The target was the flavin reductase of a Chloroflexota bacterium.

Target sequence: MPNPAPDIIPPDAGPLLAGLSAPLAAVSTRSGEVVNAQIAVAITAASIVLHRPRLIVQIYHTNYTHDLIATGGVLAVNFLNHDQLPLIWQLGMRSGRDGDKLNEIAYSVGTTGSPLLEGSYGYLDCRVVNAMDGGDMTAFLVEVLAAQTNGGQRLTWREARPRLPRHWADEWDRKIAGEMNVSLATMADIDPAAWAYPPAAWDGQ

Starting binder sequence: SEHEEDENGYVVFTEEELDEFALNIFKSAVENYEKGWPKTQLEVTYEWAKLFLSEGVDTELAKKLKEKLKELLEEVEQ

Predicted complex (target, then binder):
């Protein structure tokens, strides 16, 4: 039985993608008087100018934090410290639909008004300078306005995932599977007419 | 890091590394509460410890740290 094209992953993509390094962080934001934070891993450097650093931060449209960043124009990246595994539950498994979530977490307020989570390995306090719609997520281009390293040792998702209690891991996996189904339904909604440079014709040689 | 990875790319830890990880989480939770962090962060750590221990992680150190966290939670509920 041939597999229809939309559901086929090229065989080598998975192992190659698994090799990309991604930090484990909490992305926090403010829009007006509303604050929120969520766990995020899709963060990468976006400039070679080290004294004017930029990042790409990707947030799914289904996440409450997405709408707050899109309207407030700010965010902070809080890199988790090795002893902050419980924040994964507190930020990842609890609803972000109200701002009360951060009333239960120690934080200070950065230059942008974004929460800076206490005890983090360090933070990058940022403003949004542009955004790209990926269909199911937005890639925010952000400029770092303030940064601080607090010390300790970064916690990575590869270290944290095997230390989740089985009940929490199962709930997390169900949540992610549901979010993946929503993403699958919306990821094709990219407007291809927004491409700045049409692809060159390739003749198969 | 120099750790081996399982078939899903997750880090494999020794028993000693697991105990050190748990100790660091408990130590930080107590210290942070004592310097004024919200009680809820201590409570989430206690729930992690309770679930973790119920799944067969049963070192004497983990039990002592769980009892310390429970004692602190009871003390502050008044």

Every structure and every effect on binding described here was computed, not measured.

The first design changed the binder's Tyr10 to Trp and Glu17 to Met. Tyr10 lay in a loop against the target's Arg158, Arg161 and Pro162, while Glu17, in the first helix, only grazed Arg163. Predicted binding was far worse than for the starting binder, which remained the incumbent. No reliable complex emerged, so neither mutation could be singled out.

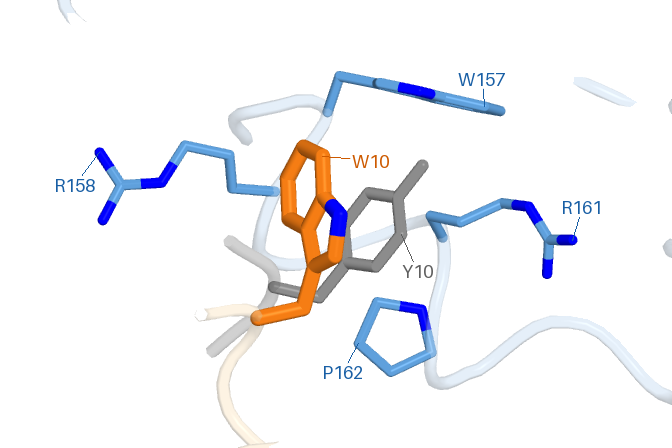
Tyr10 to Trp, overlaid on the incumbent's pose near target Arg158, Arg161 and Pro162, with the old side chain gray, the new one orange and the target's residues blue. Dashes in these pictures mark polar contacts in a single prediction; some don't hold up in repeat predictions, and the text doesn't count them.

The second design changed Val11 to Gly, Gln41 to Tyr and Trp48 to Met. Val11 made a backbone hydrogen bond with the target's Arg158. In the binder's second helix, Gln41 bonded to the backbone of target Ala106, and Trp48 rested on Leu85, Pro165 and Trp168 while bonding to the Arg163 backbone. According to the prediction, the binder became far worse at holding the target. Its placement was uncertain, but a more flexible loop and the loss of a large ring were plausible costs.

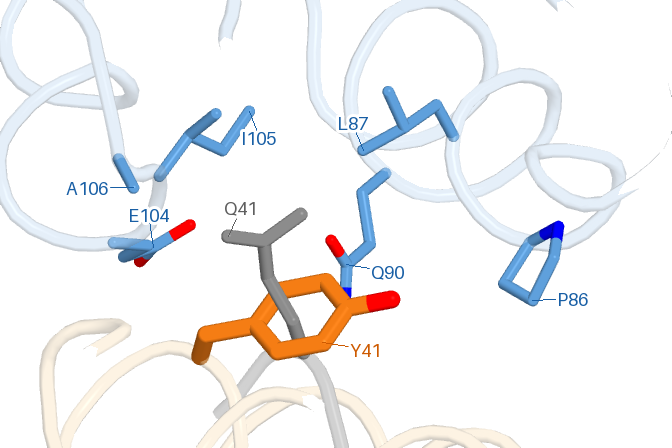
Gln41 to Tyr, with target Glu104, Ile105 and Ala106.

The third design changed Gly9 to Tyr, Phe13 to Trp and Gln41 to Val. In the binder's loop, Gly9 bonded through its backbone to target Arg158, and Phe13 touched Glu159 and Arg163; Gln41 lay against Ile105. The modelled binder was far less sticky and had no dependable pose. Glycine permits backbone angles that other residues resist, so its replacement may have strained the loop.

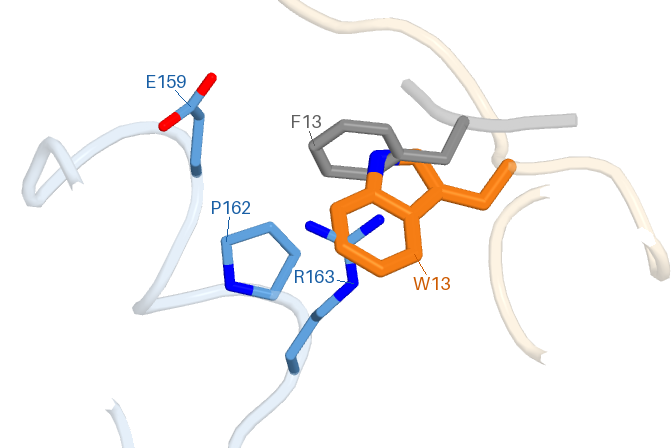
Phe13 to Trp, overlaid on the incumbent's pose beside target Glu159, Pro162 and Arg163.

The fourth design changed Ile25 to Arg and Leu51 to Tyr. Ile25, in the first helix, contacted the target's Asp83 and Pro86, and Leu51, in the second, contacted Pro165. Against the incumbent, the pair was expected to lose heavily on binding. No convincing complex formed. Both new side chains were larger and more polar, perhaps a poor match for proline rings.

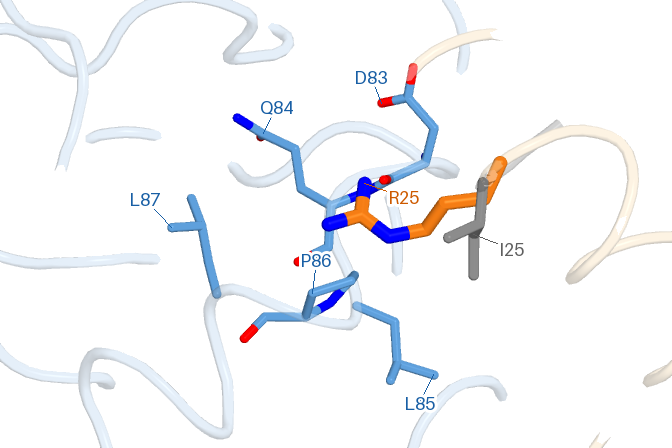
Ile25 to Arg, overlaid on the incumbent's pose near target Asp83 and Pro86.

The fifth design changed Phe21 to Gln, Ile25 to Lys and Thr40 to Tyr. Phe21 sat against the target's His82, Leu85 and Arg163, close to Ile25, and Thr40 touched Glu104. The calculation flagged a large loss of affinity and could not place the binder securely. Making neighboring positions polar may have spoiled the first helix's hydrophobic face.

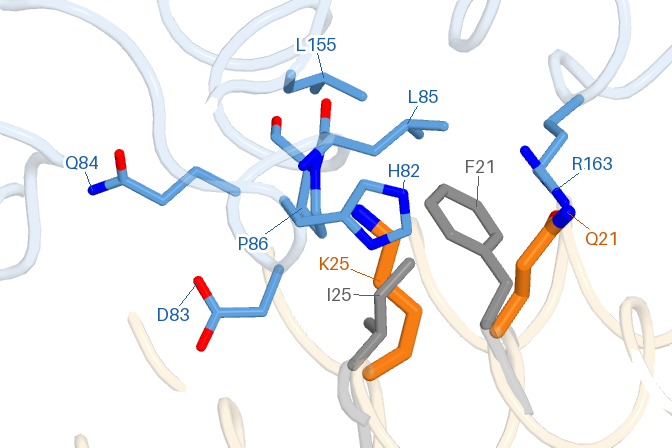
Ile25 to Lys and Phe21 to Gln, overlaid on the incumbent's pose near target His82, Asp83, Leu85, Pro86 and Arg163.

The sixth design changed Glu5 to Asp, Phe13 to Met and Leu51 to Ile. Glu5 formed a salt bridge with the target's Arg158, Phe13 lay on Glu159 and Arg163, and Leu51 on Pro165. Computed binding came out far below the incumbent's. With no trustworthy pose, the cost of these fairly conservative mutations went unexplained.

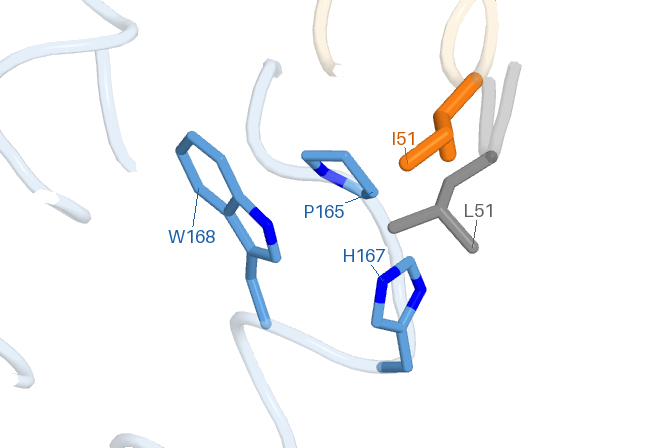
Leu51 to Ile, with target Pro165, His167 and Trp168.

The seventh design changed Phe13 to Tyr, Thr45 to Ser and Trp48 to Phe. Phe13 contacted the target's Glu159 and Arg163, Thr45 merely brushed Pro86, and Trp48 covered Leu85, Pro165 and Trp168. The binder was predicted to hold the target better, and it became the incumbent with all three mutations.

Tyr13 gained hydrogen bonds to the target's Arg163 and the Glu159 backbone, and reached Pro162. Phe48 gave up the bond to the Arg163 backbone but added Pro86 and Leu164 to its contacts. Ser45 stayed marginal, while binder Phe21 lost touch with target His82 and Leu85. The added hydroxyl and a better-seated ring may both have helped, although neither was tested alone.

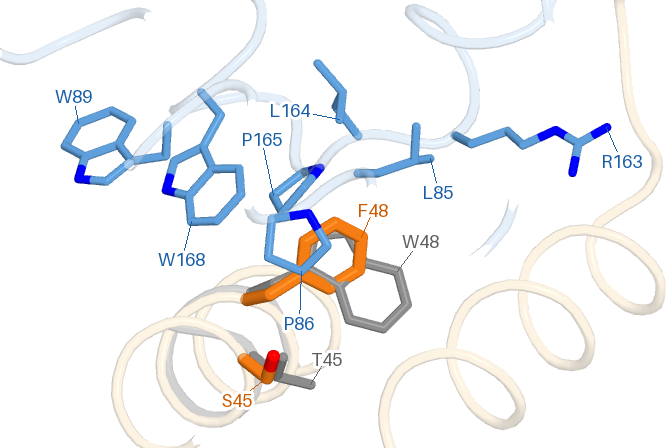
Trp48 to Phe and Thr45 to Ser, with target Leu85, Pro86, Leu164, Pro165 and Trp168.

The eighth design changed Val44 to Ile and Phe48 to Ala. Val44 touched the target's Pro86, Gln90 and Trp168, beside the hydrophobic patch under Phe48. In the model, these mutations left the binder far less sticky. Ile44 kept the same partners, but Ala48 reached only Trp168, suggesting that a methyl group left the patch largely uncovered.

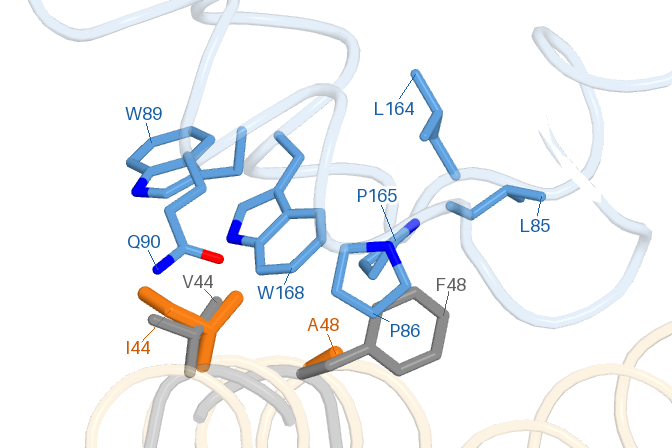
Val44 to Ile and Phe48 to Ala, with target Leu85, Pro86, Gln90, Pro165 and Trp168.

The ninth design changed Ile25 to Met, Val44 to Ala and Glu55 to Gln. Ile25 now contacted target Leu85 as well as Asp83 and Pro86, Val44 met Pro86, Gln90 and Trp168, and Glu55 lay on Pro165 and bonded to the Arg166 backbone. The design was predicted to lose to the incumbent by a wide margin. Met25 missed Leu85, Ala44 and Gln55 scarcely reached the target, and the binder's Gly9 and Tyr13 each lost a hydrogen bond. The interface seemed to have loosened throughout.

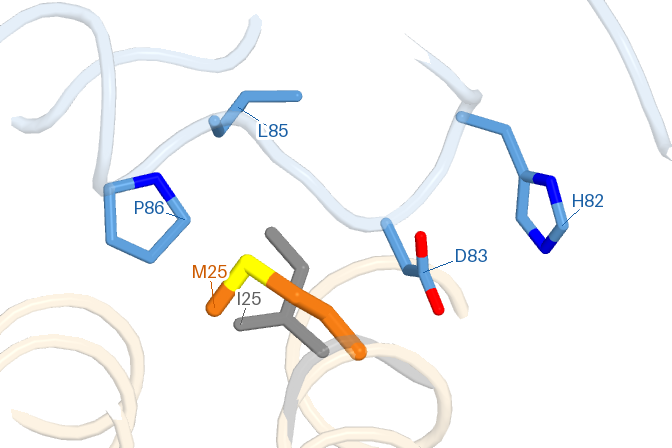
Ile25 to Met, with target Asp83, Leu85 and Pro86.

The tenth design changed Tyr10 to Gln and Ile25 to Arg. Tyr10 rested on the target's Arg158, Arg161 and Pro162, and Ile25 on Asp83, Leu85 and Pro86. The prediction signalled a steep drop in affinity and gave no settled pose. A long cation at binder position 25 had again accompanied a loss despite the nearby Asp83, though never as the only mutation.

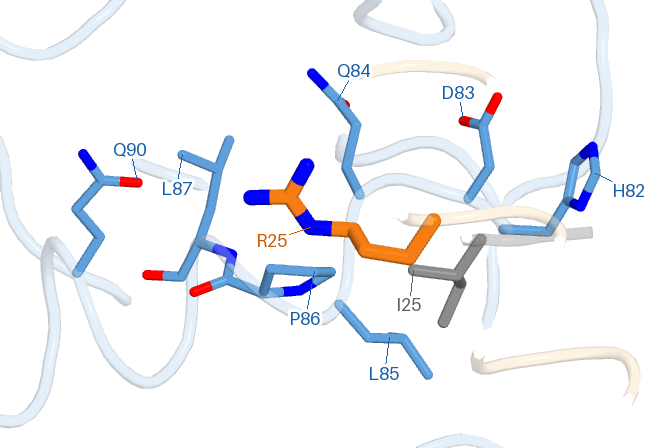
Ile25 to Arg, overlaid on the incumbent's pose near target Asp83, Leu85 and Pro86.

The eleventh design changed Phe21 to His, Pro38 to Gly and Phe48 to Leu. Phe21 touched the target's Arg163, Pro38 lay in a loop against Glu104, Ile105 and Ala106, and Phe48 spanned the hydrophobic patch. Modelled binding was far worse than the incumbent's. His21 kept its contact, but Gly38 made no lasting one, binder Gln41 came away from the target, and Leu48 retained only Pro165 and Trp168. Lost loop rigidity and thinner packing probably both contributed.

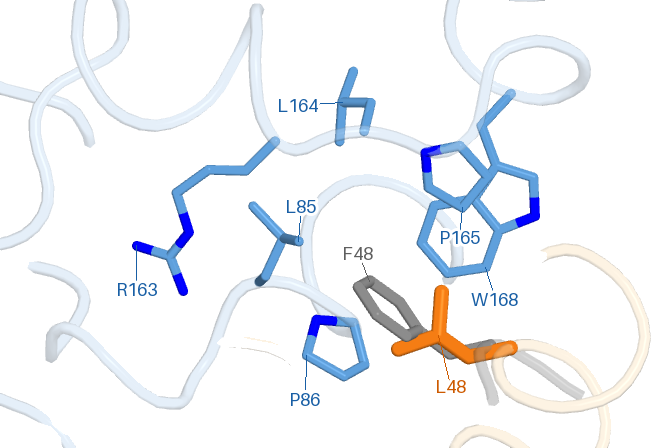
Phe48 to Leu, with target Leu85, Pro86, Leu164, Pro165 and Trp168.

The twelfth design changed Glu5 to Leu, Thr40 to Trp and Phe52 to Ile. Glu5 paired with the target's Arg158, Thr40 touched Glu104, and Phe52, in the second helix, touched Pro165. The computed hold on the target was far weaker, and the pose was unresolved. As with Tyr earlier, a large ring at position 40 may have lacked room.

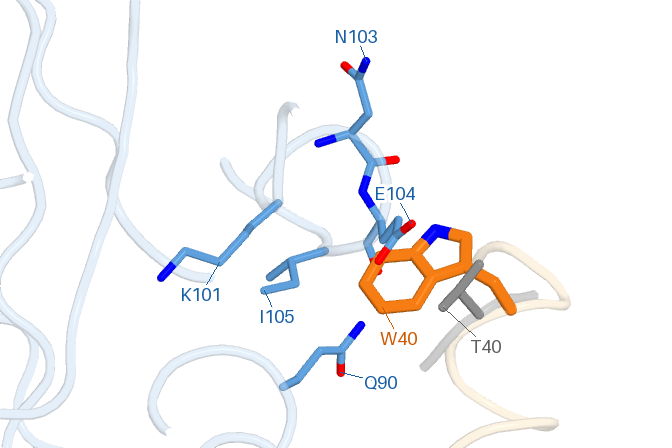
Thr40 to Trp, overlaid on the incumbent's pose near target Asn103, Glu104 and Ile105.

The thirteenth design changed Phe52 to Trp and Glu55 to Asp. Both old residues contacted the target's Pro165, and Glu55 also touched and bonded to Arg166. The binder was predicted to be about as sticky as before, so the incumbent stayed. Trp52 added target Leu164, while Asp55 kept the bond to the Arg166 backbone but lost its packing, and binder Gly9 lost its bond to Arg158. Gains and losses may have cancelled.

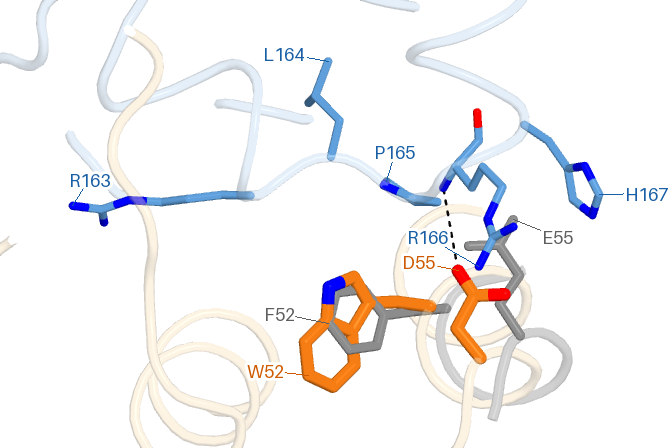
Phe52 to Trp and Glu55 to Asp, with target Leu164, Pro165 and Arg166.

The fourteenth design changed Ser28 to Asn and Pro38 to Lys. Ser28, in the first helix, hydrogen-bonded to the target's Asp83, and Pro38 lay along Glu104 to Ala106. Against the incumbent, a heavy loss in binding was expected. No credible pose was found, but both replacements of Pro38 had now accompanied losses, consistent with proline shaping its loop.

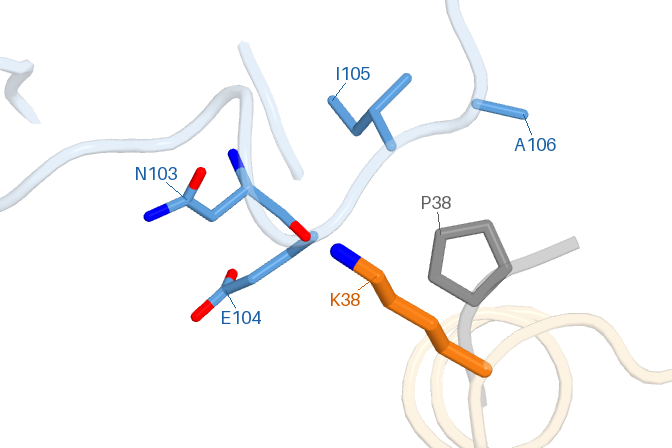
Pro38 to Lys, overlaid on the incumbent's pose beside target Glu104, Ile105 and Ala106.

The fifteenth design changed Ile25 to Thr and Phe52 to Leu. Ile25 contacted the target's Asp83, Leu85 and Pro86, and Phe52 contacted Pro165. The calculation indicated a gain in affinity, and both mutations passed into the new incumbent.

Thr25 kept target Asp83 and Pro86, and Leu52 reached Arg163 as well as Pro165. The binder's Phe21 regained His82 and Leu85, and Ser45 settled onto Pro86, although Glu5 lost its salt bridge. The smaller side chains may together have let the helices seat more closely.

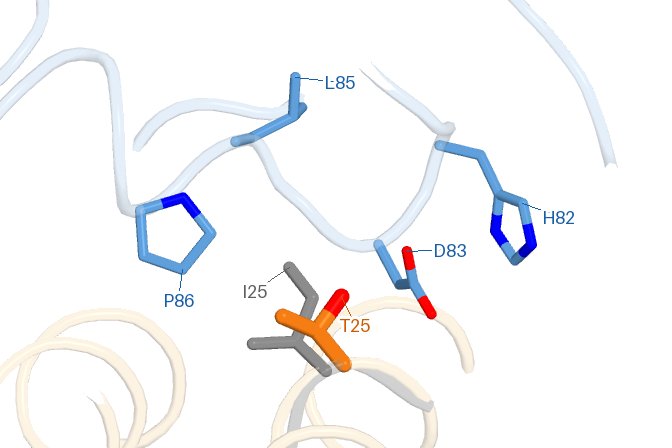
Ile25 to Thr, with target His82, Asp83, Leu85 and Pro86.

That design was the best overall. It carried Tyr13, Thr25, Ser45, Phe48 and Leu52, had a confidently modelled interface, and was predicted to bind far better than the starting binder.

Final binder sequence: SEHEEDENGYVVYTEEELDEFALNTFKSAVENYEKGWPKTQLEVSYEFAKLLLSEGVDTELAKKLKEKLKELLEEVEQ

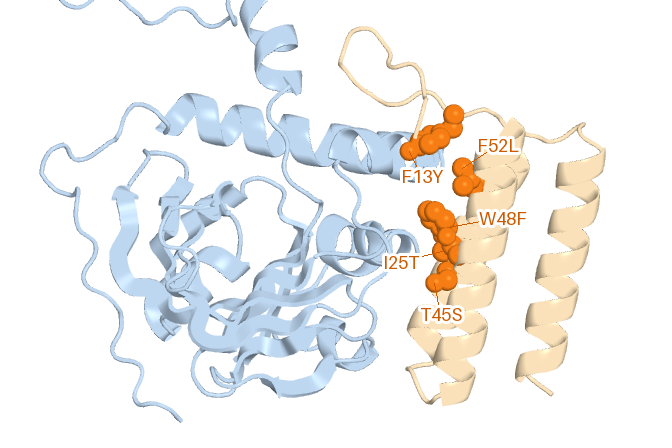
The whole final complex, with the target pale blue, the binder pale orange and the side chains that differ from the start as orange spheres.

Because mutations always came in groups, the preferences at single positions remained inferences. The predictions favored a binder with Phe48 covering the target's Leu85, Pro86, Leu164, Pro165 and Trp168, supported by hydrophobic Val44, Leu51 and Leu52, with an acid at position 55 bonding to the Arg166 backbone. Along the target's Arg158 to Arg163, they favored Tyr10 for packing, Val11 with its backbone hydrogen bond, and Tyr13 for both a ring and a hydroxyl; the Glu5 salt bridge appeared dispensable. Opposite His82 to Pro86, they favored Phe21, a compact residue at 25 and Ser28 bonding to Asp83. Opposite Glu104 to Ala106, they favored rigid Pro38, small Thr40 and hydrogen-bonding Gln41. They disfavored designs with long cations at 25, large rings at 40, alanine at 44, nonaromatic residues at 48, or replacements for Gly9 and Pro38.